Scientist: An arginine on a short helix sits between both antibody chains at this site. The target is the TonB family C-terminal domain from Comamonas aquatica: MQLPSSDAAYLNNPRPGYPSISRRMGEQGKVLLRVMVSEQGLPQQIEIKTSSGYERLDKAAITSVQRWRFVPGKRNGVPEAMWYIVPINFVLE

The starting Fv has heavy (HC) and light (LC) chains, each numbered sequentially: VH: QVQLVETGGGLVQPGGSLRLSCEASEINFNKYILTWVRQAPGKGLEWVSLIHPDGRSSLSDSLKGRFTVSRDNSKNTMNLEMNSLRAGDTAVYYCARFDLDDDKGLDVWGQGTTVTVSS VL: AIQLTQSPSSLSASVGDRVTITCQATHDNRGPVNWYQQKPGKAPKLLIYDNSKLHTGVPSRFSGSGFGTTFTFTISSLQPEDIATYFCHQDLRDADIFGPGTKVEIK

Folding the sequences together gives this model.
Amino acid sequence: MQLPSSDAAYLNNPRPGYPSISRRMGEQGKVLLRVMVSEQGLPQQIEIKTSSGYERLDKAAITSVQRWRFVPGKRNGVPEAMWYIVPINFVLE
Amino acid sequence: QVQLVETGGGLVQPGGSLRLSCEASEINFNKYILTWVRQAPGKGLEWVSLIHPDGRSSLSDSLKGRFTVSRDNSKNTMNLEMNSLRAGDTAVYYCARFDLDDDKGLDVWGQGTTVTVSS
Amino acid sequence: AIQLTQSPSSLSASVGDRVTITCQATHDNRGPVNWYQQKPGKAPKLLIYDNSKLHTGVPSRFSGSGFGTTFTFTISSLQPEDIATYFCHQDLRDADIFGPGTKVEIK
Repeated sequence: MQLPSSDAAYLNNPRPGYPSISRRMGEQGKVLLRVMVSEQGLPQQIEIKTSSGYERLDKAAITSVQRWRFVPGKRNGVPEAMWYIVPINFVLE
Repeated sequence: QVQLVETGGGLVQPGGSLRLSCEASEINFNKYILTWVRQAPGKGLEWVSLIHPDGRSSLSDSLKGRFTVSRDNSKNTMNLEMNSLRAGDTAVYYCARFDLDDDKGLDVWGQGTTVTVSS
Repeated sequence: AIQLTQSPSSLSASVGDRVTITCQATHDNRGPVNWYQQKPGKAPKLLIYDNSKLHTGVPSRFSGSGFGTTFTFTISSLQPEDIATYFCHQDLRDADIFGPGTKVEIK
């Protein structure tokens, strides 16, 4: 069984934008999203597994990942819809 | 509806000082980050400083030690104290706001006040 | 320190032309880009915020796009009243950064 992935460079998945209010207010955190990746590599469903502690950051992560593409998971070499964990980190420089 | 008005510009000699003020027409002043931006003749926009509702401030590195920004929320004003002025400080000085309730960049600008540093 | 560049620095185009301006950041700080129009003798005016969102009252011929380090601003059909300098801007935690501007003229 192969799990889905989002890391291949050809997918061109942009990092979520950092909301301006969150940057101005110094809000930081890590979001763990649970993503149902279709057999075509599309995000069918996105759930928050672990919140960053800030609703604004959580929403930014979901909004960005909704536009991502994935390498689909496979079972016995056949593409299959699977859950996958996507970490999104918001750290101010 | 929201208006920002800058005052205090004028002619000043090198080494002199000037105090600019920005007054807002709105009752939600305590929700604004206020920003000073300047523009030298024929040049682009240059960030000068900003100040948060609680008084936390930041200035451009090149202006630290010469300029100070402050605000008075009871009077709906922001001020820029400019000391040790140089010819390079000649510019139109704008004030602008970032609304902490409405994530839209610098959505309101004043019309500017002109500072001329000349002997 | 992060800087924004703009290209071209100036352009001259005919009424009705499509105009595209590029803003480039020296590295990806994940901040959104805003676009301002400044007509001669006037204060800057916000046109586009959060990369692509049209500010209230701005004509639909103006648009923006981009992410990462490269952002574009487009006027789909240049009008005489669009003669201005256009600036990109990125808001940081404790600073505001502006591009050098692009001067747009009618040919």

Colleague: That is target Arg24. All structures and outcomes here are computational estimates, not measurements.

Scientist: The first trial puts arginine in place of HC Leu50, which grazes target Arg24. Is that positive, negative or null for predicted affinity?

Colleague: Strongly negative, most likely. No reliable pose emerges, perhaps because the two arginines repel.

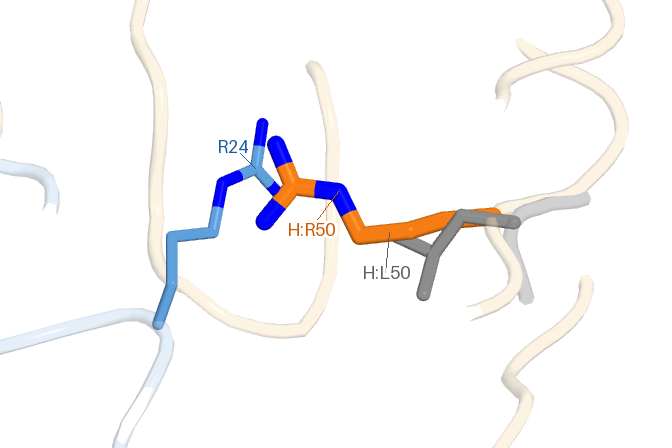
Arginine replacing HC Leu50, overlaid on the earlier pose near target Arg24, with old side chain gray, new orange and target blue. Throughout, dashed lines are the polar contacts of just the one model drawn; the text counts only contacts that most of the models share.

Scientist: LC Arg30 packs against target Phe90 and the like-charged Arg15, and hydrogen-bonds to the backbone of Pro16, Tyr18 and Asn89. Does isoleucine there improve complementarity?

Colleague: No, predicted binding worsens. Isoleucine trades those contacts for packing and a backbone bond with target Arg23, suggesting the loop shifts.

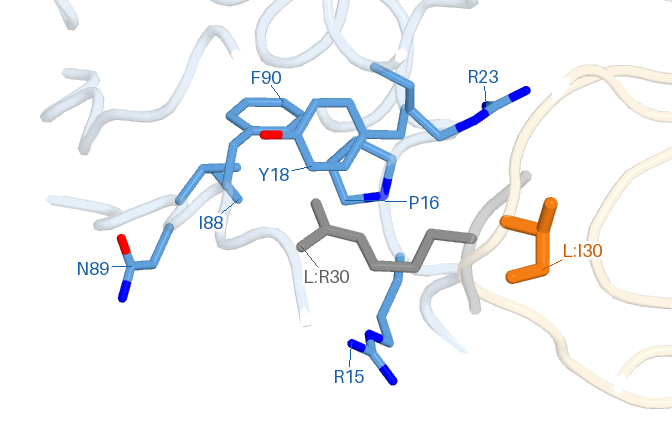
Isoleucine replacing LC Arg30, with target Arg15, Tyr18, Arg23 and Phe90.

Scientist: Would threonine in place of that same Arg30 improve our hit?

Colleague: No, it's predicted to be a lateral change. Only the backbone bond to target Tyr18 remains. Relief from repulsion may offset the lost contacts.

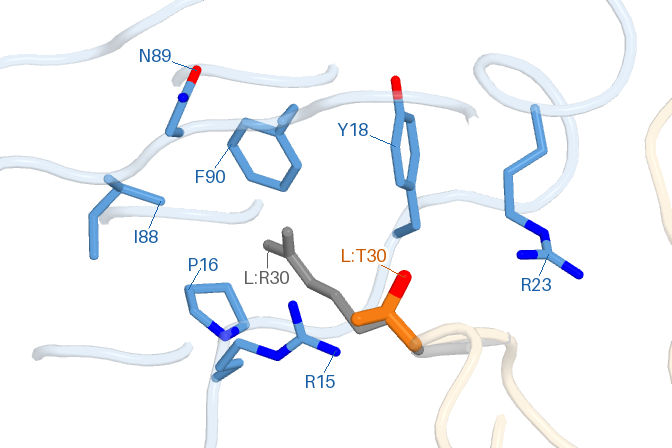
Threonine replacing LC Arg30, with target Arg15, Tyr18 and Phe90.

Scientist: LC Pro32 brushes target Tyr18 and Ser20. How would phenylalanine there change engagement?

Colleague: It strengthens modelled engagement and becomes the incumbent. The ring lies against target Gly17, Tyr18 and Pro19, probably covering surface that proline cannot reach.

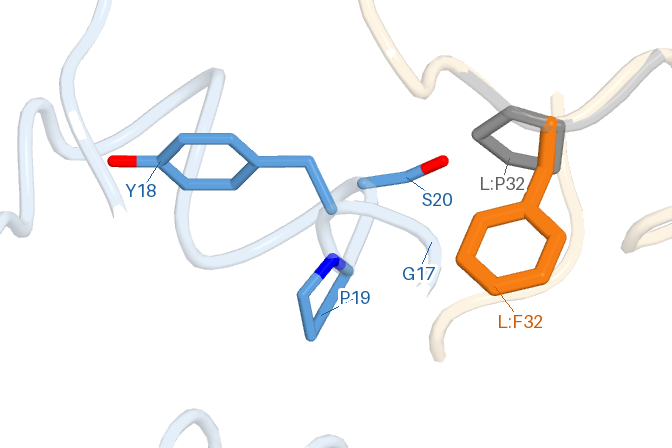
Phenylalanine replacing LC Pro32, with target Gly17 through Ser20.

Scientist: LC Asp96 forms a salt bridge with target Arg24. Where does glycine there land relative to the incumbent?

Colleague: Far below it in the predictions, with no trustworthy pose. Arg24 presumably needs that countercharge, though glycine may also loosen the loop.

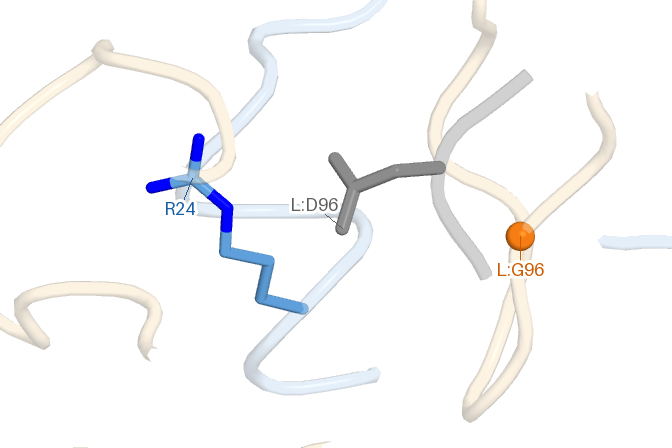
Glycine replacing LC Asp96, with target Arg24.

Scientist: LC Leu92 makes a backbone hydrogen bond to target Arg24. How do you rate serine in its place?

Colleague: Null for predicted affinity. Serine only skims target Arg23 and Arg24, and LC Ala95 loses its backbone bond to Arg24. The contacts don't explain why this costs nothing.

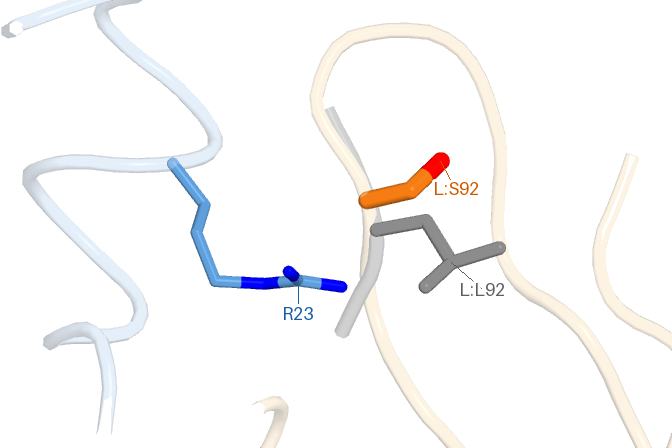
Serine replacing LC Leu92, with target Arg23.

Scientist: Does isoleucine in place of LC Asn29, whose backbone bonds to target Arg23, improve the fit?

Colleague: No, predicted binding worsens sharply, and the pose is uncertain. A branched, greasy side chain may suit neither this loop's shape nor its charged surroundings.

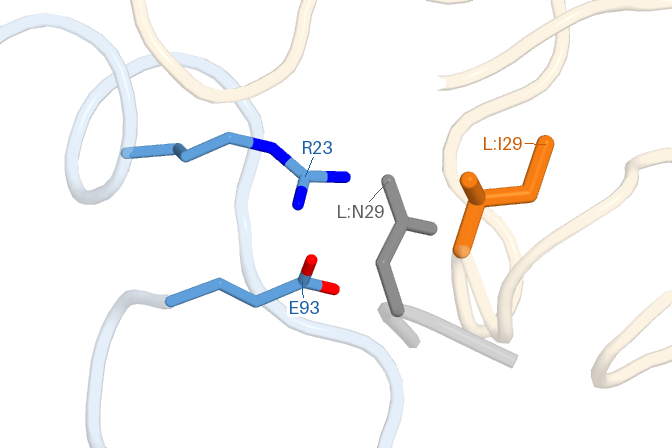
Isoleucine replacing LC Asn29, overlaid on the earlier pose near target Arg23 and Glu93.

Scientist: HC Leu100 rests against target Met25. Would aspartate there improve our hit?

Colleague: No, the model predicts a major setback and finds no dependable pose. A charge against methionine probably sacrifices hydrophobic packing and is costly to strip of water.

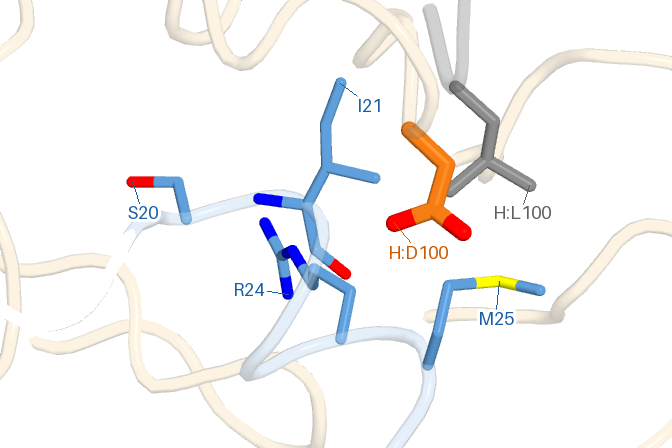
Aspartate replacing HC Leu100, overlaid on the earlier pose near target Ile21, Arg24 and Met25.

Scientist: Back to LC Arg30, beside target Arg15 and Phe90. How would methionine in its place affect engagement?

Colleague: It strengthens predicted engagement and joins Phe32 in the incumbent. Methionine packs against target Arg15, Pro16, Tyr18 and Phe90, keeping the Tyr18 backbone bond, while LC Arg93 gains contact with target Gly26. It seems to offer arginine's reach without the charge, a reach isoleucine and threonine lack.

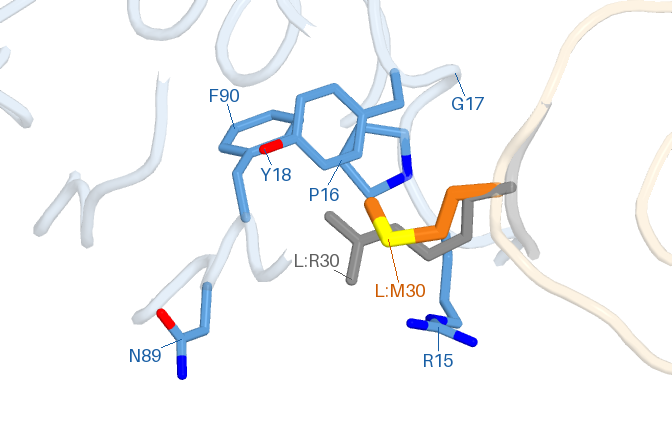
Methionine replacing LC Arg30, with target Arg15, Pro16, Tyr18 and Phe90.

Scientist: LC Ala95 bonds to target Arg24 through its backbone. Where does serine there land?

Colleague: On par, by prediction. The bond persists, plausibly because it needs no particular side chain, though LC Arg93 leaves target Gly26.

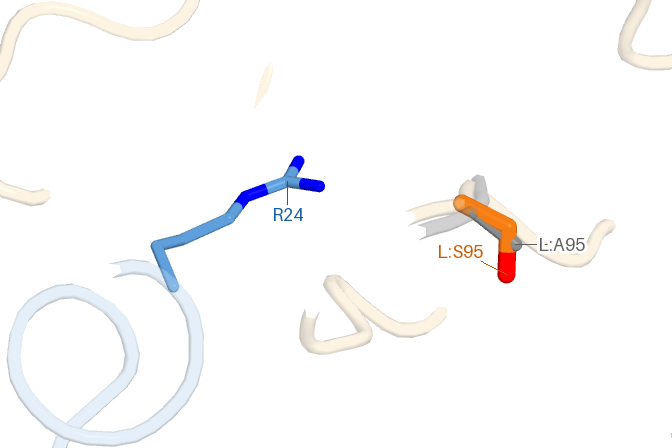
Serine replacing LC Ala95, with target Arg24.

Scientist: LC Asp28 holds target Arg15 by a salt bridge and a backbone bond. What is your rating for phenylalanine there?

Colleague: Strongly negative for expected affinity. The ring packs against Arg15, but both polar links go, as does LC Met30's packing on that arginine. Aspartate apparently holds Arg15 in position.

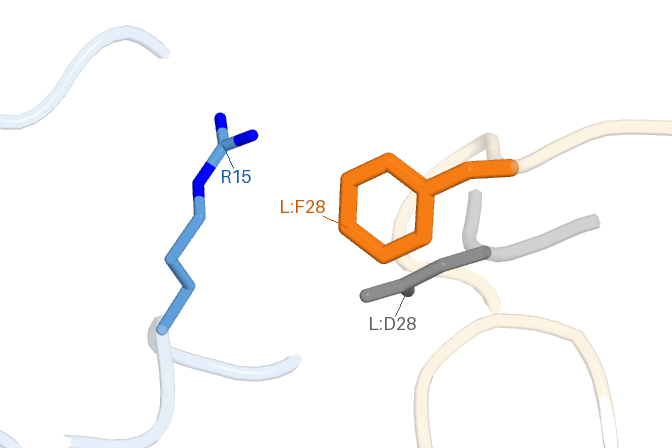
Phenylalanine replacing LC Asp28, with target Arg15.

Scientist: In the incumbent, LC Asn29 only grazes target Tyr18, Arg23 and Glu93. Does aspartate there improve complementarity?

Colleague: No, predicted binding is essentially unchanged, despite a salt bridge and backbone bond to Arg23. Desolvation or nearby Glu93 may cancel the gain. Unlike isoleucine, aspartate preserves asparagine's shape and polarity.

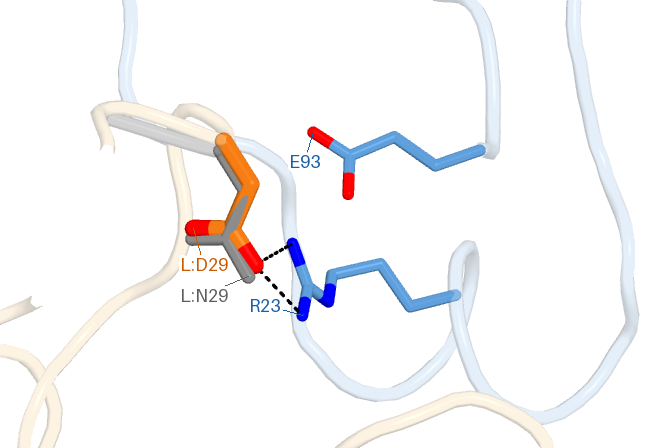
Aspartate replacing LC Asn29, with target Arg23 and Glu93.

Scientist: LC Asp91 packs against and hydrogen-bonds to target Ser20, and its backbone bonds to Arg23. Would swapping in valine improve our hit?

Colleague: Yes, a predicted improvement, so Val91 joins the incumbent. It gives up the Ser20 bond but packs against Ser20 and Arg24 and keeps the backbone link. HC Asp103 now touches target Ser20 and bonds to its backbone. This spot may favor nonpolar packing over a partly buried charge.

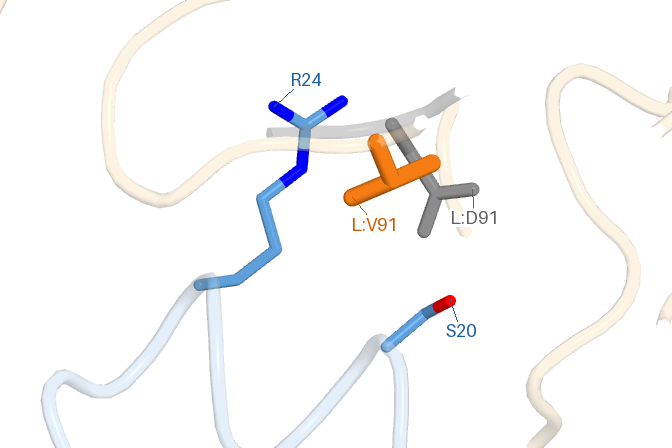
Valine replacing LC Asp91, with target Ser20 and Arg24.

Scientist: How would isoleucine in place of HC Leu50, still at the fringe of target Arg24, alter engagement?

Colleague: It leaves computed engagement about the same. Isoleucine also just grazes Arg24, although HC Asp103 loses its hold on target Ser20. Similar size and no charge probably explain why it is tolerated where arginine isn't.

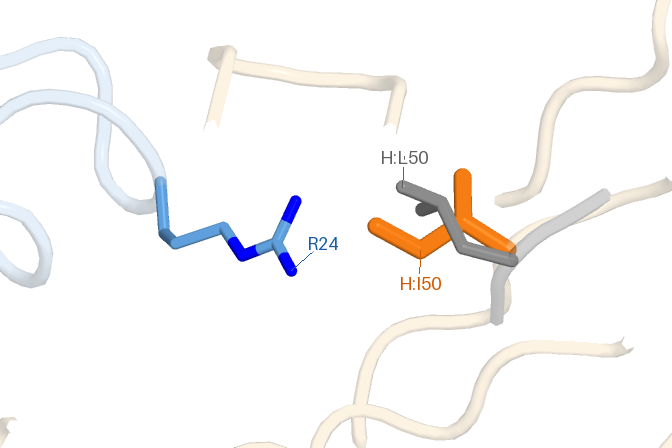
Isoleucine replacing HC Leu50, with target Arg24.

Scientist: LC Gly31 makes faint contact with target Arg23. Where does arginine there land?

Colleague: Far below the incumbent, as modelled. It presses against Arg23, positive beside positive. LC His27 loses target Glu93, and LC Val91 its bond to Arg23. New contacts from HC Asp103 to target Ile21's backbone and LC Arg93 to target Arg23 don't compensate. Repulsion and crowding are likely causes.

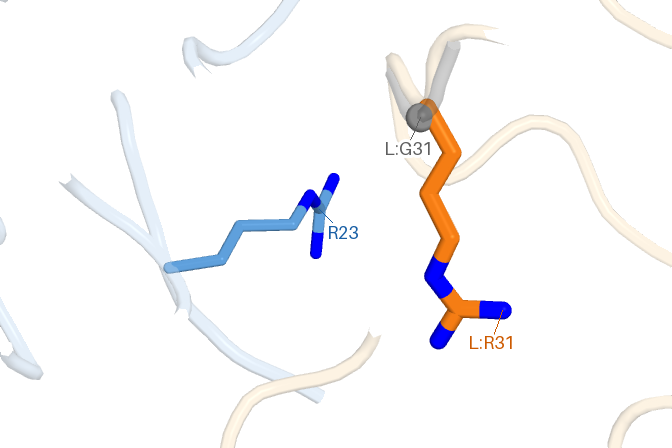
Arginine replacing LC Gly31, with target Arg23.

Scientist: LC Phe32 lies against target Gly17 and Tyr18. Is tyrosine there positive, negative or null?

Colleague: Null for predicted affinity, so phenylalanine stays. The packing is the same, suggesting the ring matters and the hydroxyl adds little.

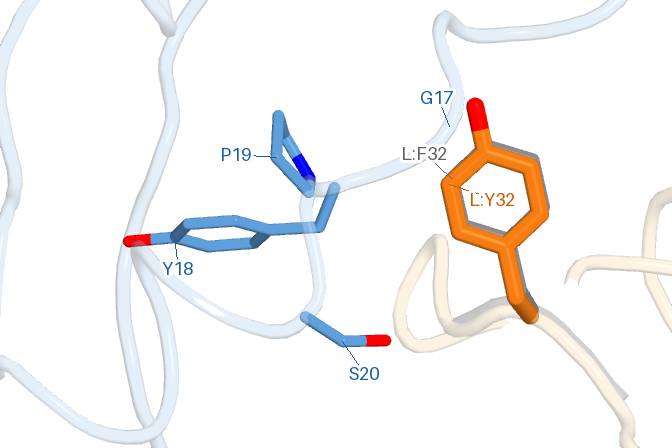
Tyrosine replacing LC Phe32, with target Gly17 through Ser20.

Scientist: Which design is best overall?

Colleague: The one carrying LC Met30, Phe32 and Val91, predicted to bind far better than the start, with a confidently modelled interface: VH: QVQLVETGGGLVQPGGSLRLSCEASEINFNKYILTWVRQAPGKGLEWVSLIHPDGRSSLSDSLKGRFTVSRDNSKNTMNLEMNSLRAGDTAVYYCARFDLDDDKGLDVWGQGTTVTVSS VL: AIQLTQSPSSLSASVGDRVTITCQATHDNMGFVNWYQQKPGKAPKLLIYDNSKLHTGVPSRFSGSGFGTTFTFTISSLQPEDIATYFCHQVLRDADIFGPGTKVEIK

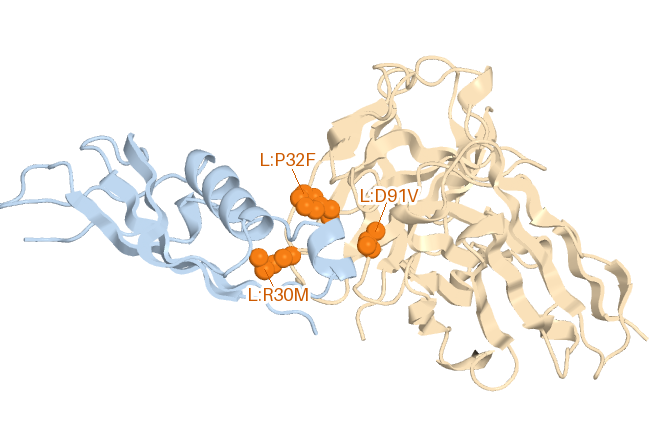
The final complex, with target pale blue, binder pale orange and changed side chains as orange spheres.

Scientist: What does this target want from a binder?

Colleague: The predictions favor aspartates at LC 28 and 96, paired with target Arg15 and Arg24. Around those, they favor nonpolar packing: a long, uncharged side chain at LC 30 reaching target Pro16, Tyr18 and Phe90, an aromatic ring at LC 32 over Gly17 and Tyr18, and valine at LC 91 against Ser20 and Arg24. HC Ile33, Phe98 and Asp103 also line the target helix, but are untested.

They favor keeping LC 29 small and polar, glycine at LC 31, and hydrophobic residues at HC 50 and 100, while LC 92 and 95 tolerate serine. They disfavor removing either anchoring aspartate, putting an acid against target Met25, or adding arginine beside target Arg23 or Arg24.